A tyrosine on a loop, next to an aspartate and a pair of glycines, was the most distinctive residue of this site on the NTF2-related export protein from Chaetomiaceae. The binder was an 85-residue minibinder. All structures and binding changes described here were computed, and none was measured in the lab.

Target sequence, possibly one domain of the protein: MDNPQVQGVVSQFLEHYYTTLDTDRSRLGPLYRENSTLTFSGGKEPGTPQTGTTEIVKKLVELPFQKLEHNLKELRIDVQLSPNNGILILVTGDLKVDGGDYPLPFSQIFQLFQDPAGQWFLFNDIFRLLI

Starting binder: QFFDLDEEGLDRRERRRLIRYLRRLLPQLIVAFMEEYEELKKKGGKAAEEEEEELQETFLAERRAIERLMRKLEEEEERYRRRRR

In silico complex, binder last:
């Protein structure tokens, strides 16, 4: 957590991820790989895992909301280093859907790794509404 | 103040209780909509697509009505607080 280089990677990743998610989530595919997993849940039950870039992007695109708005300035972010030089990120924040007046609290976990080319990618992505 | 009721016929205690209730209800409505929509997507086909559109229109109408009521109640609460300052 005290590593400035890690802090920079996390900040740039989160800004890119949520900005892209909120402007055109169909463009998120390059952040994932064929062995990546997303779960996206809103209720008490765990989300159904989606594996690989195609299924992950399909899940995000097919969410029944036209506009997502994440409040980037109010995110609470916790970071740990993980095995294989990975970065584990916990995000807690608020999400507005379709211009609603009442944002939804959410939590999200990202596990980042570098591929052989040194590119950071999302290996695990766990999203949950906190209702 | 006997019969100090707002536009909805509520005293302050009732209004605040309703605000709290609606604040809990709205996220649950959104989650229920997401879950039902996902089940229709799994079915697929033209009939399911028509049900998806109907579901989404019904959900948006219900959400809009609830949010409108919440805004009205919260504005009355804010007017009450301003009058006491």
């Amino acid at each position: 957590m005290d590593n400035p280089q890690v802090q920079g990677v996390v900040s740039q990743f989160l800004e890119h991820y949520y900005t892209t998610l909120d402007t055109d989530r169909s463009r998120l595919g390059p952040l994932y790989r064929e062995n990546s997993t997303l779960t996206f849940s809103g209720g008490k039950e765990p989300g159904t895992p989606q594996t690989g870039t195609t299924e992950i992007v399909k899940k995000l695109v097919e969410l029944p909301f036209q506009k997502l708005e994440h409040n980037l300035k109010e995110l609470r972010i916790d970071v740990q280093l993980s095995p294989n030089n990975g970065i584990l990120i916990l995000v807690t924040g608020d999400l507005k859907v379709d211009g609603g007046d009442y944002p939804l609290p959410f939590s999200q976990i990202f596990q980042l790794f570098q591929d052989p080319a040194g590119q950071w990618f999302l290996f695990n992505d766990i999203f949950r509404l906190l209702i | 103040q006997f019969f100090d009721l707002d536009e909805e016929g509520l005293d302050r205690r009732e209004r605040r209780r309703l605000i709290r209730y609606l604040r809990r209800l709205l996220p649950q409505l959104i989650v229920a909509f997401m879950e039902e929509y996902e089940e229709l997507k799994k079915k697929g086909g033209k009939a399911a697509e028509e049900e998806e559109e109907e579901l989404q229109e019904t959900f948006l109408a219900e959400r809009r009505a609830i949010e409108r009521l919440m805004r009205k109640l919260e504005e009355e609460e804010e007017r009450y607080r301003r009058r006491r300052r």

That tyrosine was Y102, and the binder's L26, E67, M70, R71 and E74 gathered around it. Helix 1 of the binder also lay across the target's F40, G42, P64, F65, L104 and I131, with its E38 forming a salt bridge to the target's K59. Helix 2 supplied hydrogen bonds to the target's backbone. Each design was made from the best design so far and compared with it.

## Design 1: Y37R

The binder's Y37, on helix 1, rested against the target's P64. The predicted effect of Y37R on binding was a probable impairment.

The arginine hydrogen-bonded to the backbone of the target's E62 but left P64. Nearby contacts shifted, and the binder's F33 and M34 both came off the target's F65. Aromatic rings pack well against proline, and the new polar contact apparently could not make up for the lost packing.

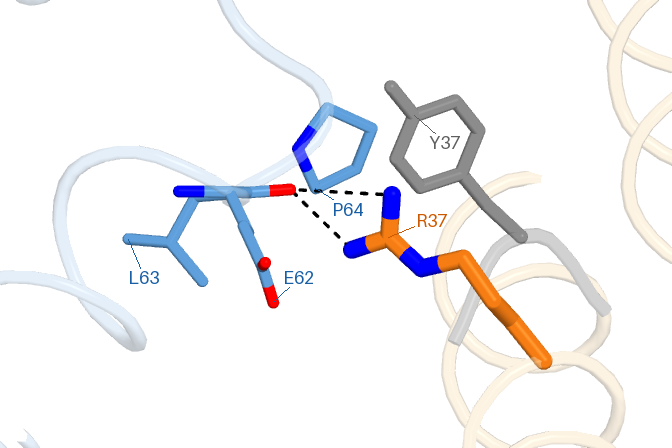
Y37R near the target's E62 and P64, with the old side chain in gray, the new one in orange and target residues in blue. In every panel, a dashed line is a polar contact in that particular model; only those that persist from model to model count as bonds in the text.

## Design 2: Q56V

On helix 2, Q56 donated a hydrogen bond to the backbone of the target's P64. Q56V left the binder's predicted hold on the target looser.

Valine made no lasting contact with the target. Its short, nonpolar side chain cannot hydrogen-bond, which probably explains the loss.

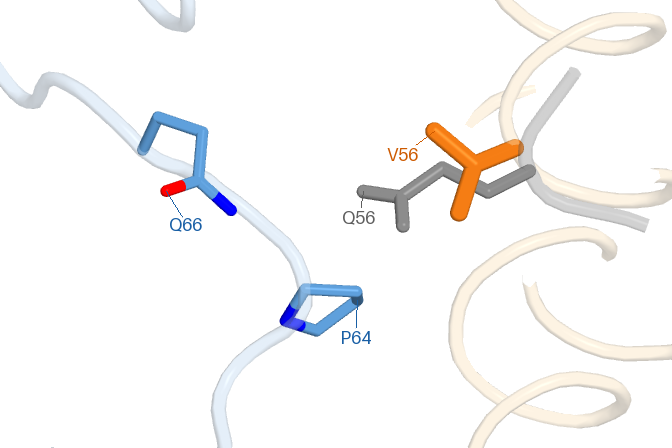
Q56V beside the target's P64 and Q66.

## Design 3: Q56R

The same glutamine, with its bond to the P64 backbone, was changed to arginine. Q56R seemed to enhance predicted affinity, and it was carried forward.

R56 itself only grazed the target's P64 and Q66. Elsewhere, the binder's M34 reached P64, its R63 bonded to the backbone of the target's D98, and its E67 met the target's G100. The benefit may have come from better overall seating, since the arginine's own contacts explained little.

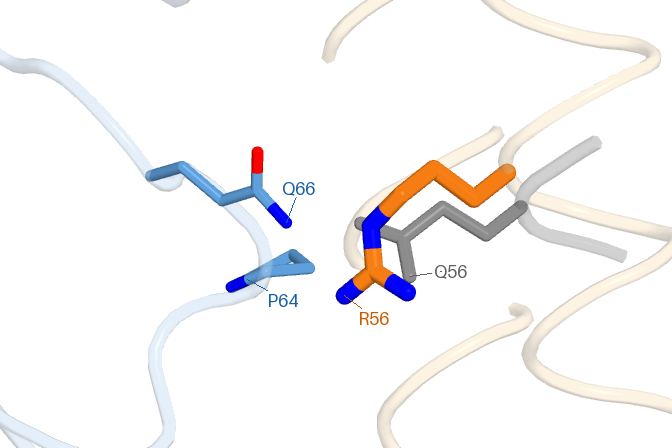
Q56R beside the target's P64 and Q66.

## Design 4: Y37H

Y37H put a smaller ring in place of the tyrosine lying on the target's P64. As a result, computed affinity held, and the best design so far kept its tyrosine.

Histidine also lay against P64. Together with Y37R, this suggested that a flat ring mattered more here than the tyrosine hydroxyl.

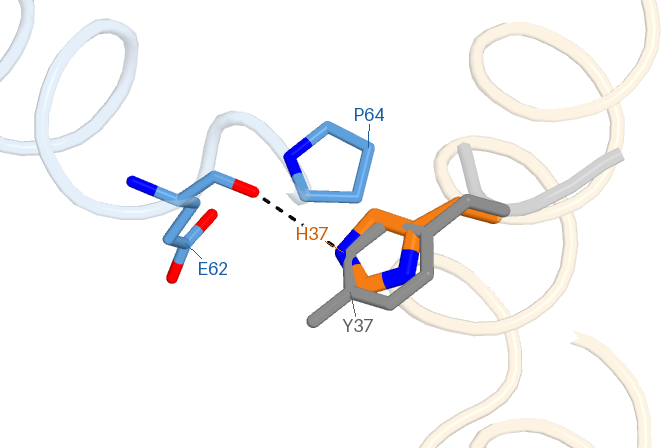
Y37H near the target's E62 and P64.

## Design 5: E67H

The binder's E67, on helix 2, touched the target's G100 and Y102 and hydrogen-bonded to the backbone of D101, despite lying near that aspartate's negative charge. E67H was predicted to be a severe setback.

No reliable binding arrangement emerged, so the histidine's contacts could not be read. Its ring may have been a poor substitute for a flexible side chain able to reach the loop's backbone.

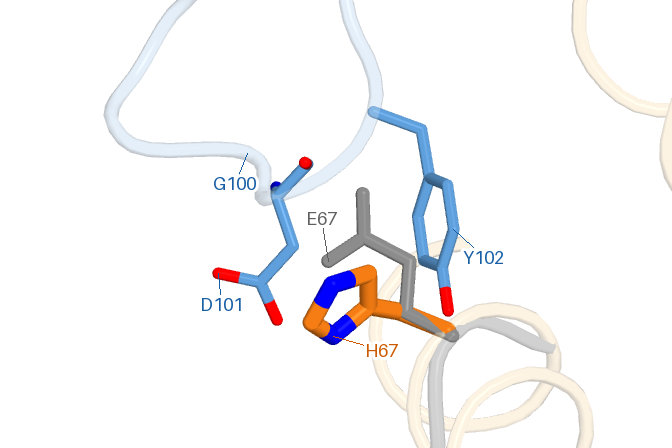
E67H laid onto the earlier design's pose, with the target's G100, D101 and Y102.

## Design 6: F33Y

F33, on helix 1, packed against the target's P64 and F65. With F33Y, predicted affinity toward the target was gained, and this became the best design so far.

Tyrosine kept the packing and added a hydrogen bond to the P64 backbone. The binder's R56 also bonded to the target's Q66, although its P27 slipped off the target's L104. The likely lesson was that a hydroxyl can satisfy a backbone carbonyl without giving up the ring's fit.

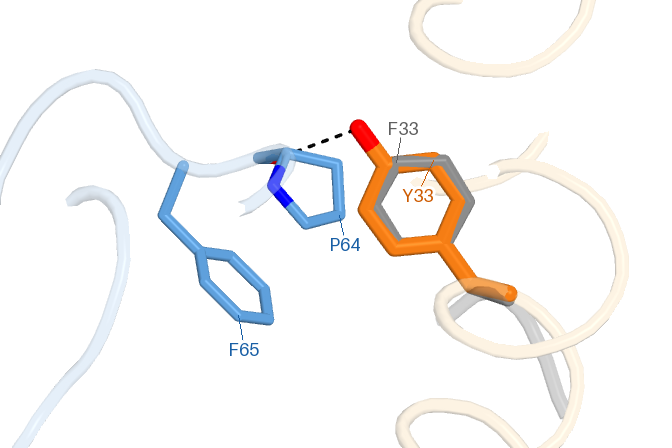
F33Y against the target's P64 and F65.

## Design 7: R56I

By now the binder's R56 lay along the target's Q66, hydrogen-bonded to it and formed a salt bridge with the target's D98. The forecast for R56I was a probable impairment of binding.

Isoleucine found no stable partner. Like valine, it presumably lacked the reach and polar tip suited to this part of the surface.

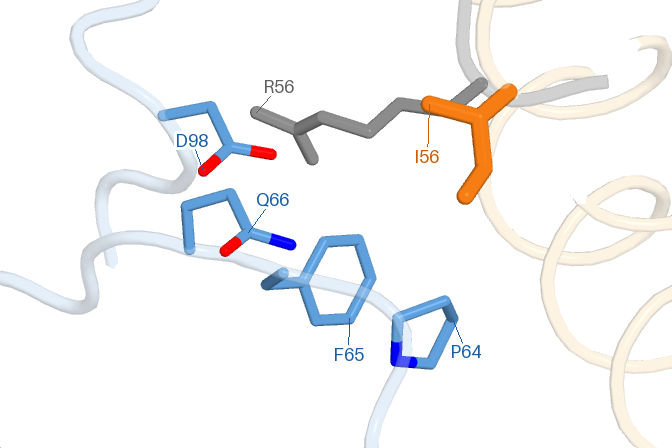
R56I with the target's P64, F65, Q66 and D98.

## Design 8: E67D

E67D shortened by one carbon the glutamate that touched the target's G100, D101 and Y102 and bonded to the D101 backbone. It left the modelled hold on the target far looser.

Aspartate kept the backbone bond and stayed near the like charge, but no longer touched G100. The binder's L26 lost Y102, and its R56 lost both polar links to the target. The shorter side chain may have pulled the binder out of position, so charge alone was apparently not enough.

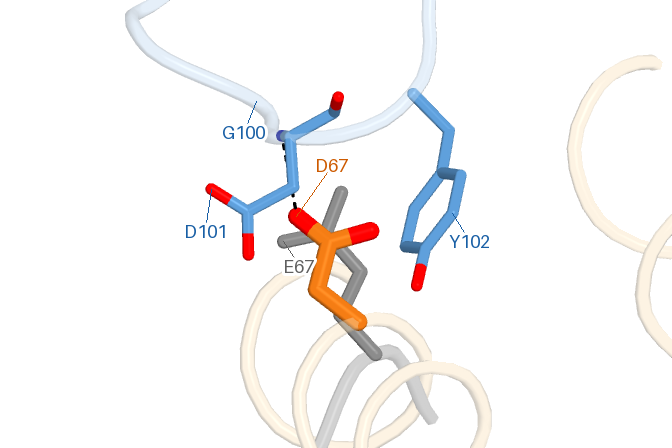
E67D at the target's G100, D101 and Y102.

## Design 9: E67N

E67N exchanged the same glutamate, bonded to the target's D101 backbone, for a short, neutral amide. It seemed to diminish predicted affinity sharply.

The binder could not be placed with any certainty. Removing a negative charge near D101 might have looked helpful, but histidine, aspartate and asparagine all pointed to a need for glutamate's length and shape.

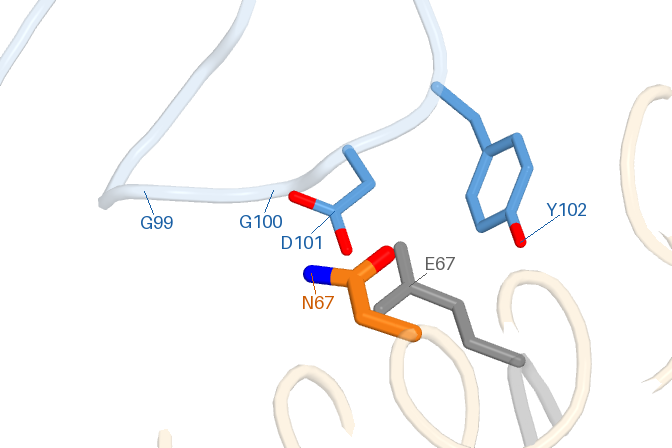
E67N beside the target's loop from G99 to Y102.

## Design 10: V31I

The binder's V31, on helix 1, sat against the target's G42 and G43. With V31I, computed affinity held steady, and the mutation was not kept.

Isoleucine retained both glycines and also reached the target's I131, while the binder's K41 lost touch with the target's E62. There seemed to be room for an extra methyl group but little reward for it.

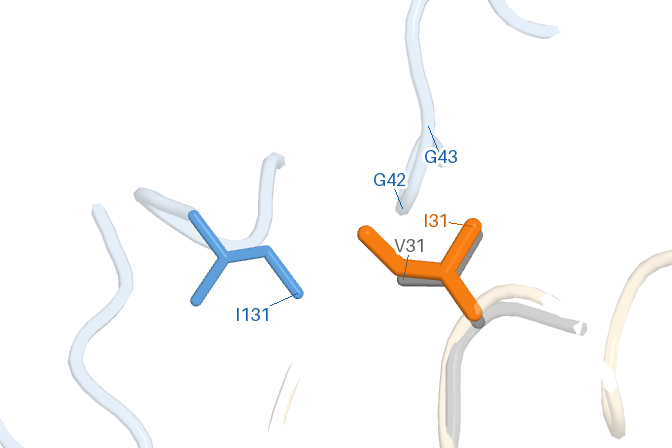
V31I with the target's G42, G43 and I131.

## Design 11: R71K

R71, on helix 2, was by then only brushing the target's D101 and Y102. R71K was likely a wash for predicted binding, so arginine stayed.

Lysine packed against both residues and formed a salt bridge with D101. Such ion pairs often add little where water competes for the charges, which may have been the case here.

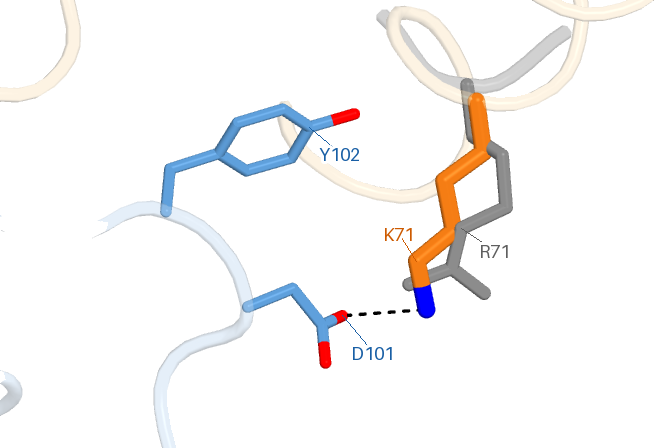
R71K near the target's D101 and Y102.

## Design 12: Y33S and R63I

Two binder residues changed together: Y33, which lay on the target's P64 and F65 and bonded to the P64 backbone, and R63, which bonded to the backbone of the target's V97 and D98. With Y33S and R63I, a great deal of predicted affinity was lost.

No dependable complex was found. Serine gave up the ring and isoleucine gave up the hydrogen-bond donors, but neither was tried alone, so the loss could not be divided between them.

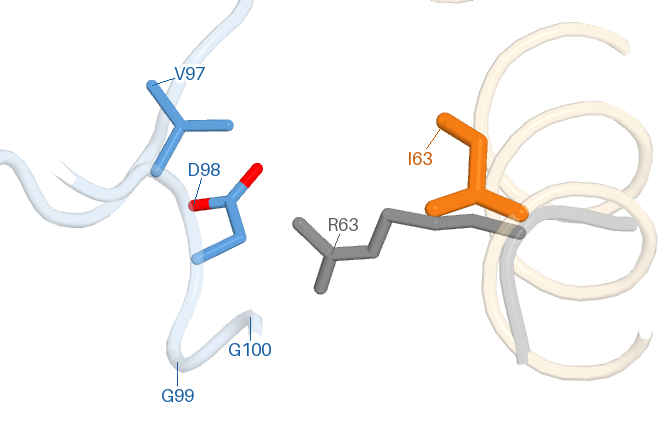
R63I beside the target's V97, D98, G99 and G100.

## Design 13: R56S

R56S put a small polar residue in place of the arginine linked to the target's Q66 and D98. The computed verdict was a probable impairment.

Serine did not engage the target consistently, and several contacts shifted elsewhere. Polarity without length was apparently insufficient at position 56.

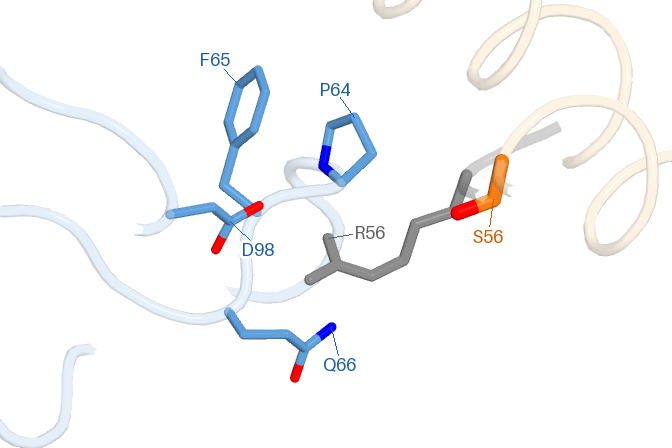
R56S with the target's P64, F65, Q66 and D98.

## Design 14: V31I and M70Q

V31 touched the target's G42 and G43, while M70, on helix 2, leaned on the target's Y102. V31I with M70Q left the predicted hold about as it was, and neither was retained.

I31 again extended to the target's I131, and Q70 still lay on Y102. Since V31I alone had been neutral, position 70 appeared to tolerate a polar side chain of similar length.

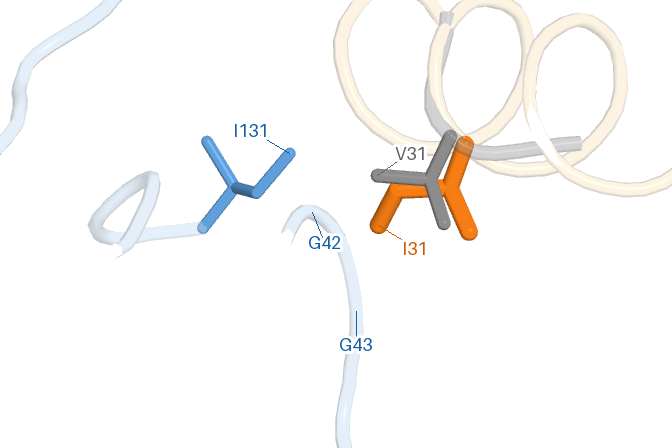
V31I against the target's G42, G43 and I131.

## Design 15: Q28G and I30A

On helix 1, Q28 had no regular contact with the target, whereas I30 packed against the target's F65 and L104. Q28G with I30A seemed to enhance modelled affinity, and both were carried forward.

The new residues made only glancing contacts, G28 with the target's I131 and A30 with its F65, L104 and L129. Their neighbors settled in, however: the binder's P27 regained L104, its V31 left G43 for L129, and its F59 met F65. Less bulk may have let the helices sit closer to this hydrophobic patch, though neither mutation could be credited alone.

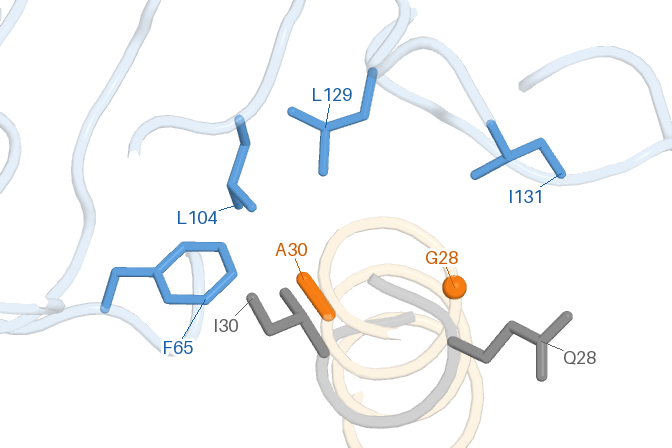
Q28G and I30A with the target's F65, L104, L129 and I131.

## Design 16: E74D

E74, on helix 2, both packed against and hydrogen-bonded to the target's Y102. After E74D, predicted affinity held, and the best design so far was unchanged.

Aspartate kept the hydrogen bond without the packing. The bond may have been the more useful contact, and shortening was tolerated here as it had not been at position 67.

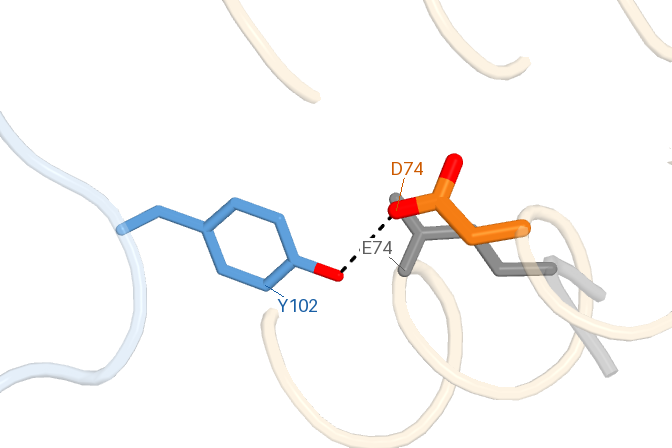
E74D beside the target's Y102.

## Design 17: Y37H and E67N

The binder's Y37 still lay on the target's P64, and its E67 still touched D101 and Y102 and bonded to the D101 backbone. Y37H with E67N was likely a setback for predicted binding.

H37 stayed on P64 and bonded to the backbone of the target's E62. N67 touched only Y102, and the binder's R71 lost that tyrosine. The earlier single mutations made E67N the likelier cause, perhaps through the missing backbone bond.

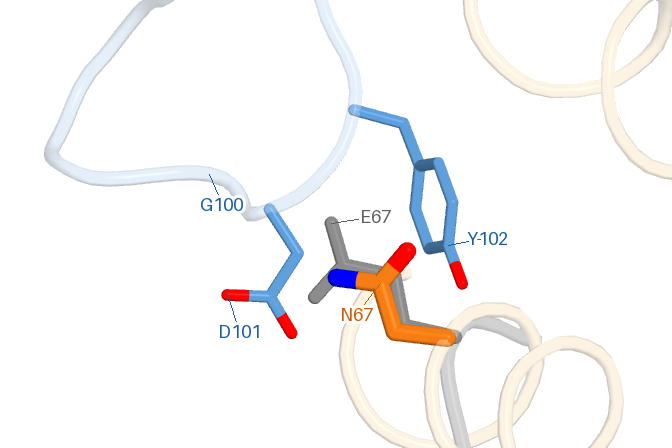
E67N at the target's G100, D101 and Y102.

## Design 18: Y37H

Y37H alone now replaced the tyrosine resting on the target's P64. Predicted affinity was neither gained nor lost, and tyrosine remained.

Histidine again lay on P64 and bonded to the E62 backbone, and the binder's K41 formed a salt bridge with E62. These additions brought no evident benefit, but the result supported E67N as the source of the previous loss.

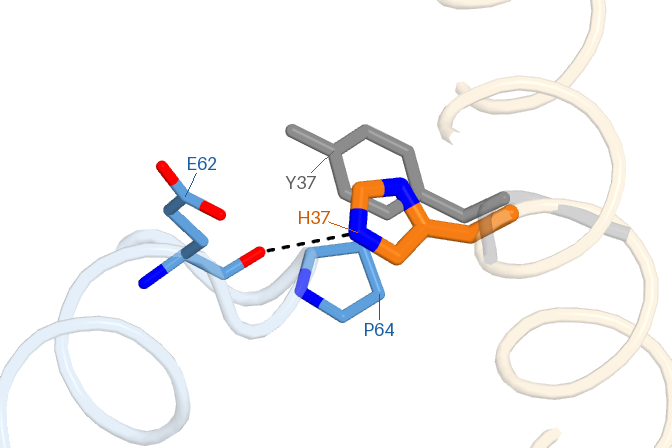
Y37H with the target's E62 and P64.

## Design 19: V31I

V31 now sat against the target's G42 and L129. The prediction for V31I was a probable wash, so valine was kept.

Isoleucine preserved both contacts and added the target's I131. Once more, either branched hydrophobic side chain seemed to serve.

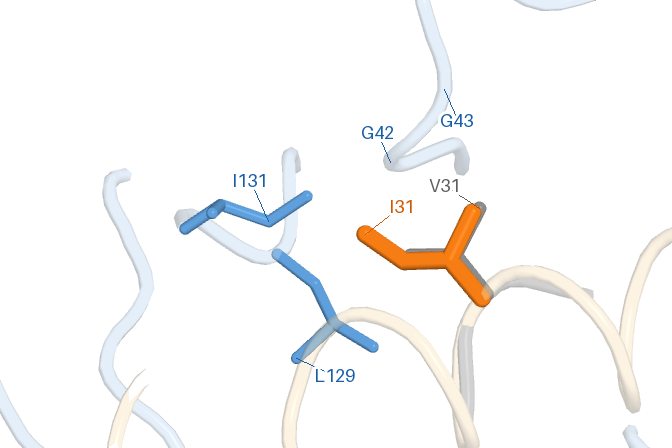
V31I among the target's G42, G43, L129 and I131.

## What the target wanted

The best design overall was design 15, which carried Q28G, I30A, F33Y and Q56R. It was predicted to bind far better than the starting binder, with a confidently modelled interface.

Final binder: QFFDLDEEGLDRRERRRLIRYLRRLLPGLAVAYMEEYEELKKKGGKAAEEEEEELRETFLAERRAIERLMRKLEEEEERYRRRRR

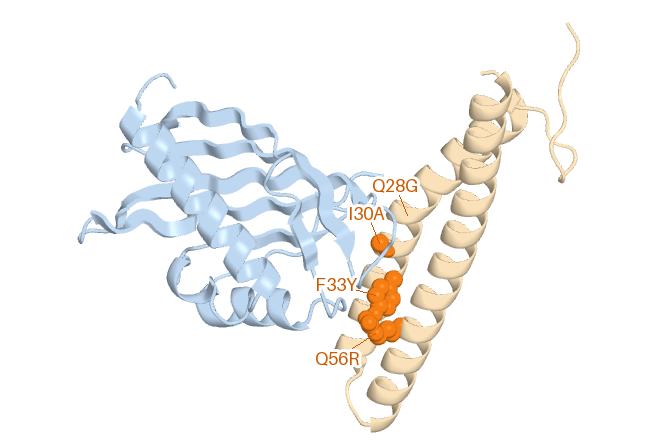
The final complex, with the target in pale blue, the binder in pale orange and side chains that differ from the start as orange spheres.

On helix 1, the predictions favored rings against the target's P64 and F65: tyrosine at 33, which also bonded to the backbone, and tyrosine or histidine at 37. Small residues at 28 and 30 were favored as a pair, with valine or isoleucine at 31. The binder's P27, M34 and F59 completed the hydrophobic packing and its E38 paired with the target's K59, though none of these was varied.

On helix 2, the predictions favored long polar side chains: arginine at 56 toward the target's Q66 and D98, and above all glutamate at 67 against the D101 backbone. R63 also bonded to that loop but was never changed alone. Around the target's Y102 there was more latitude, with glutamine tolerated at 70, lysine at 71 and aspartate at 74.

The predictions argued against short or branched residues at 56, arginine at 37, the combination of Y33S and R63I, and every replacement tried at 67, even those that removed an apparent charge repulsion.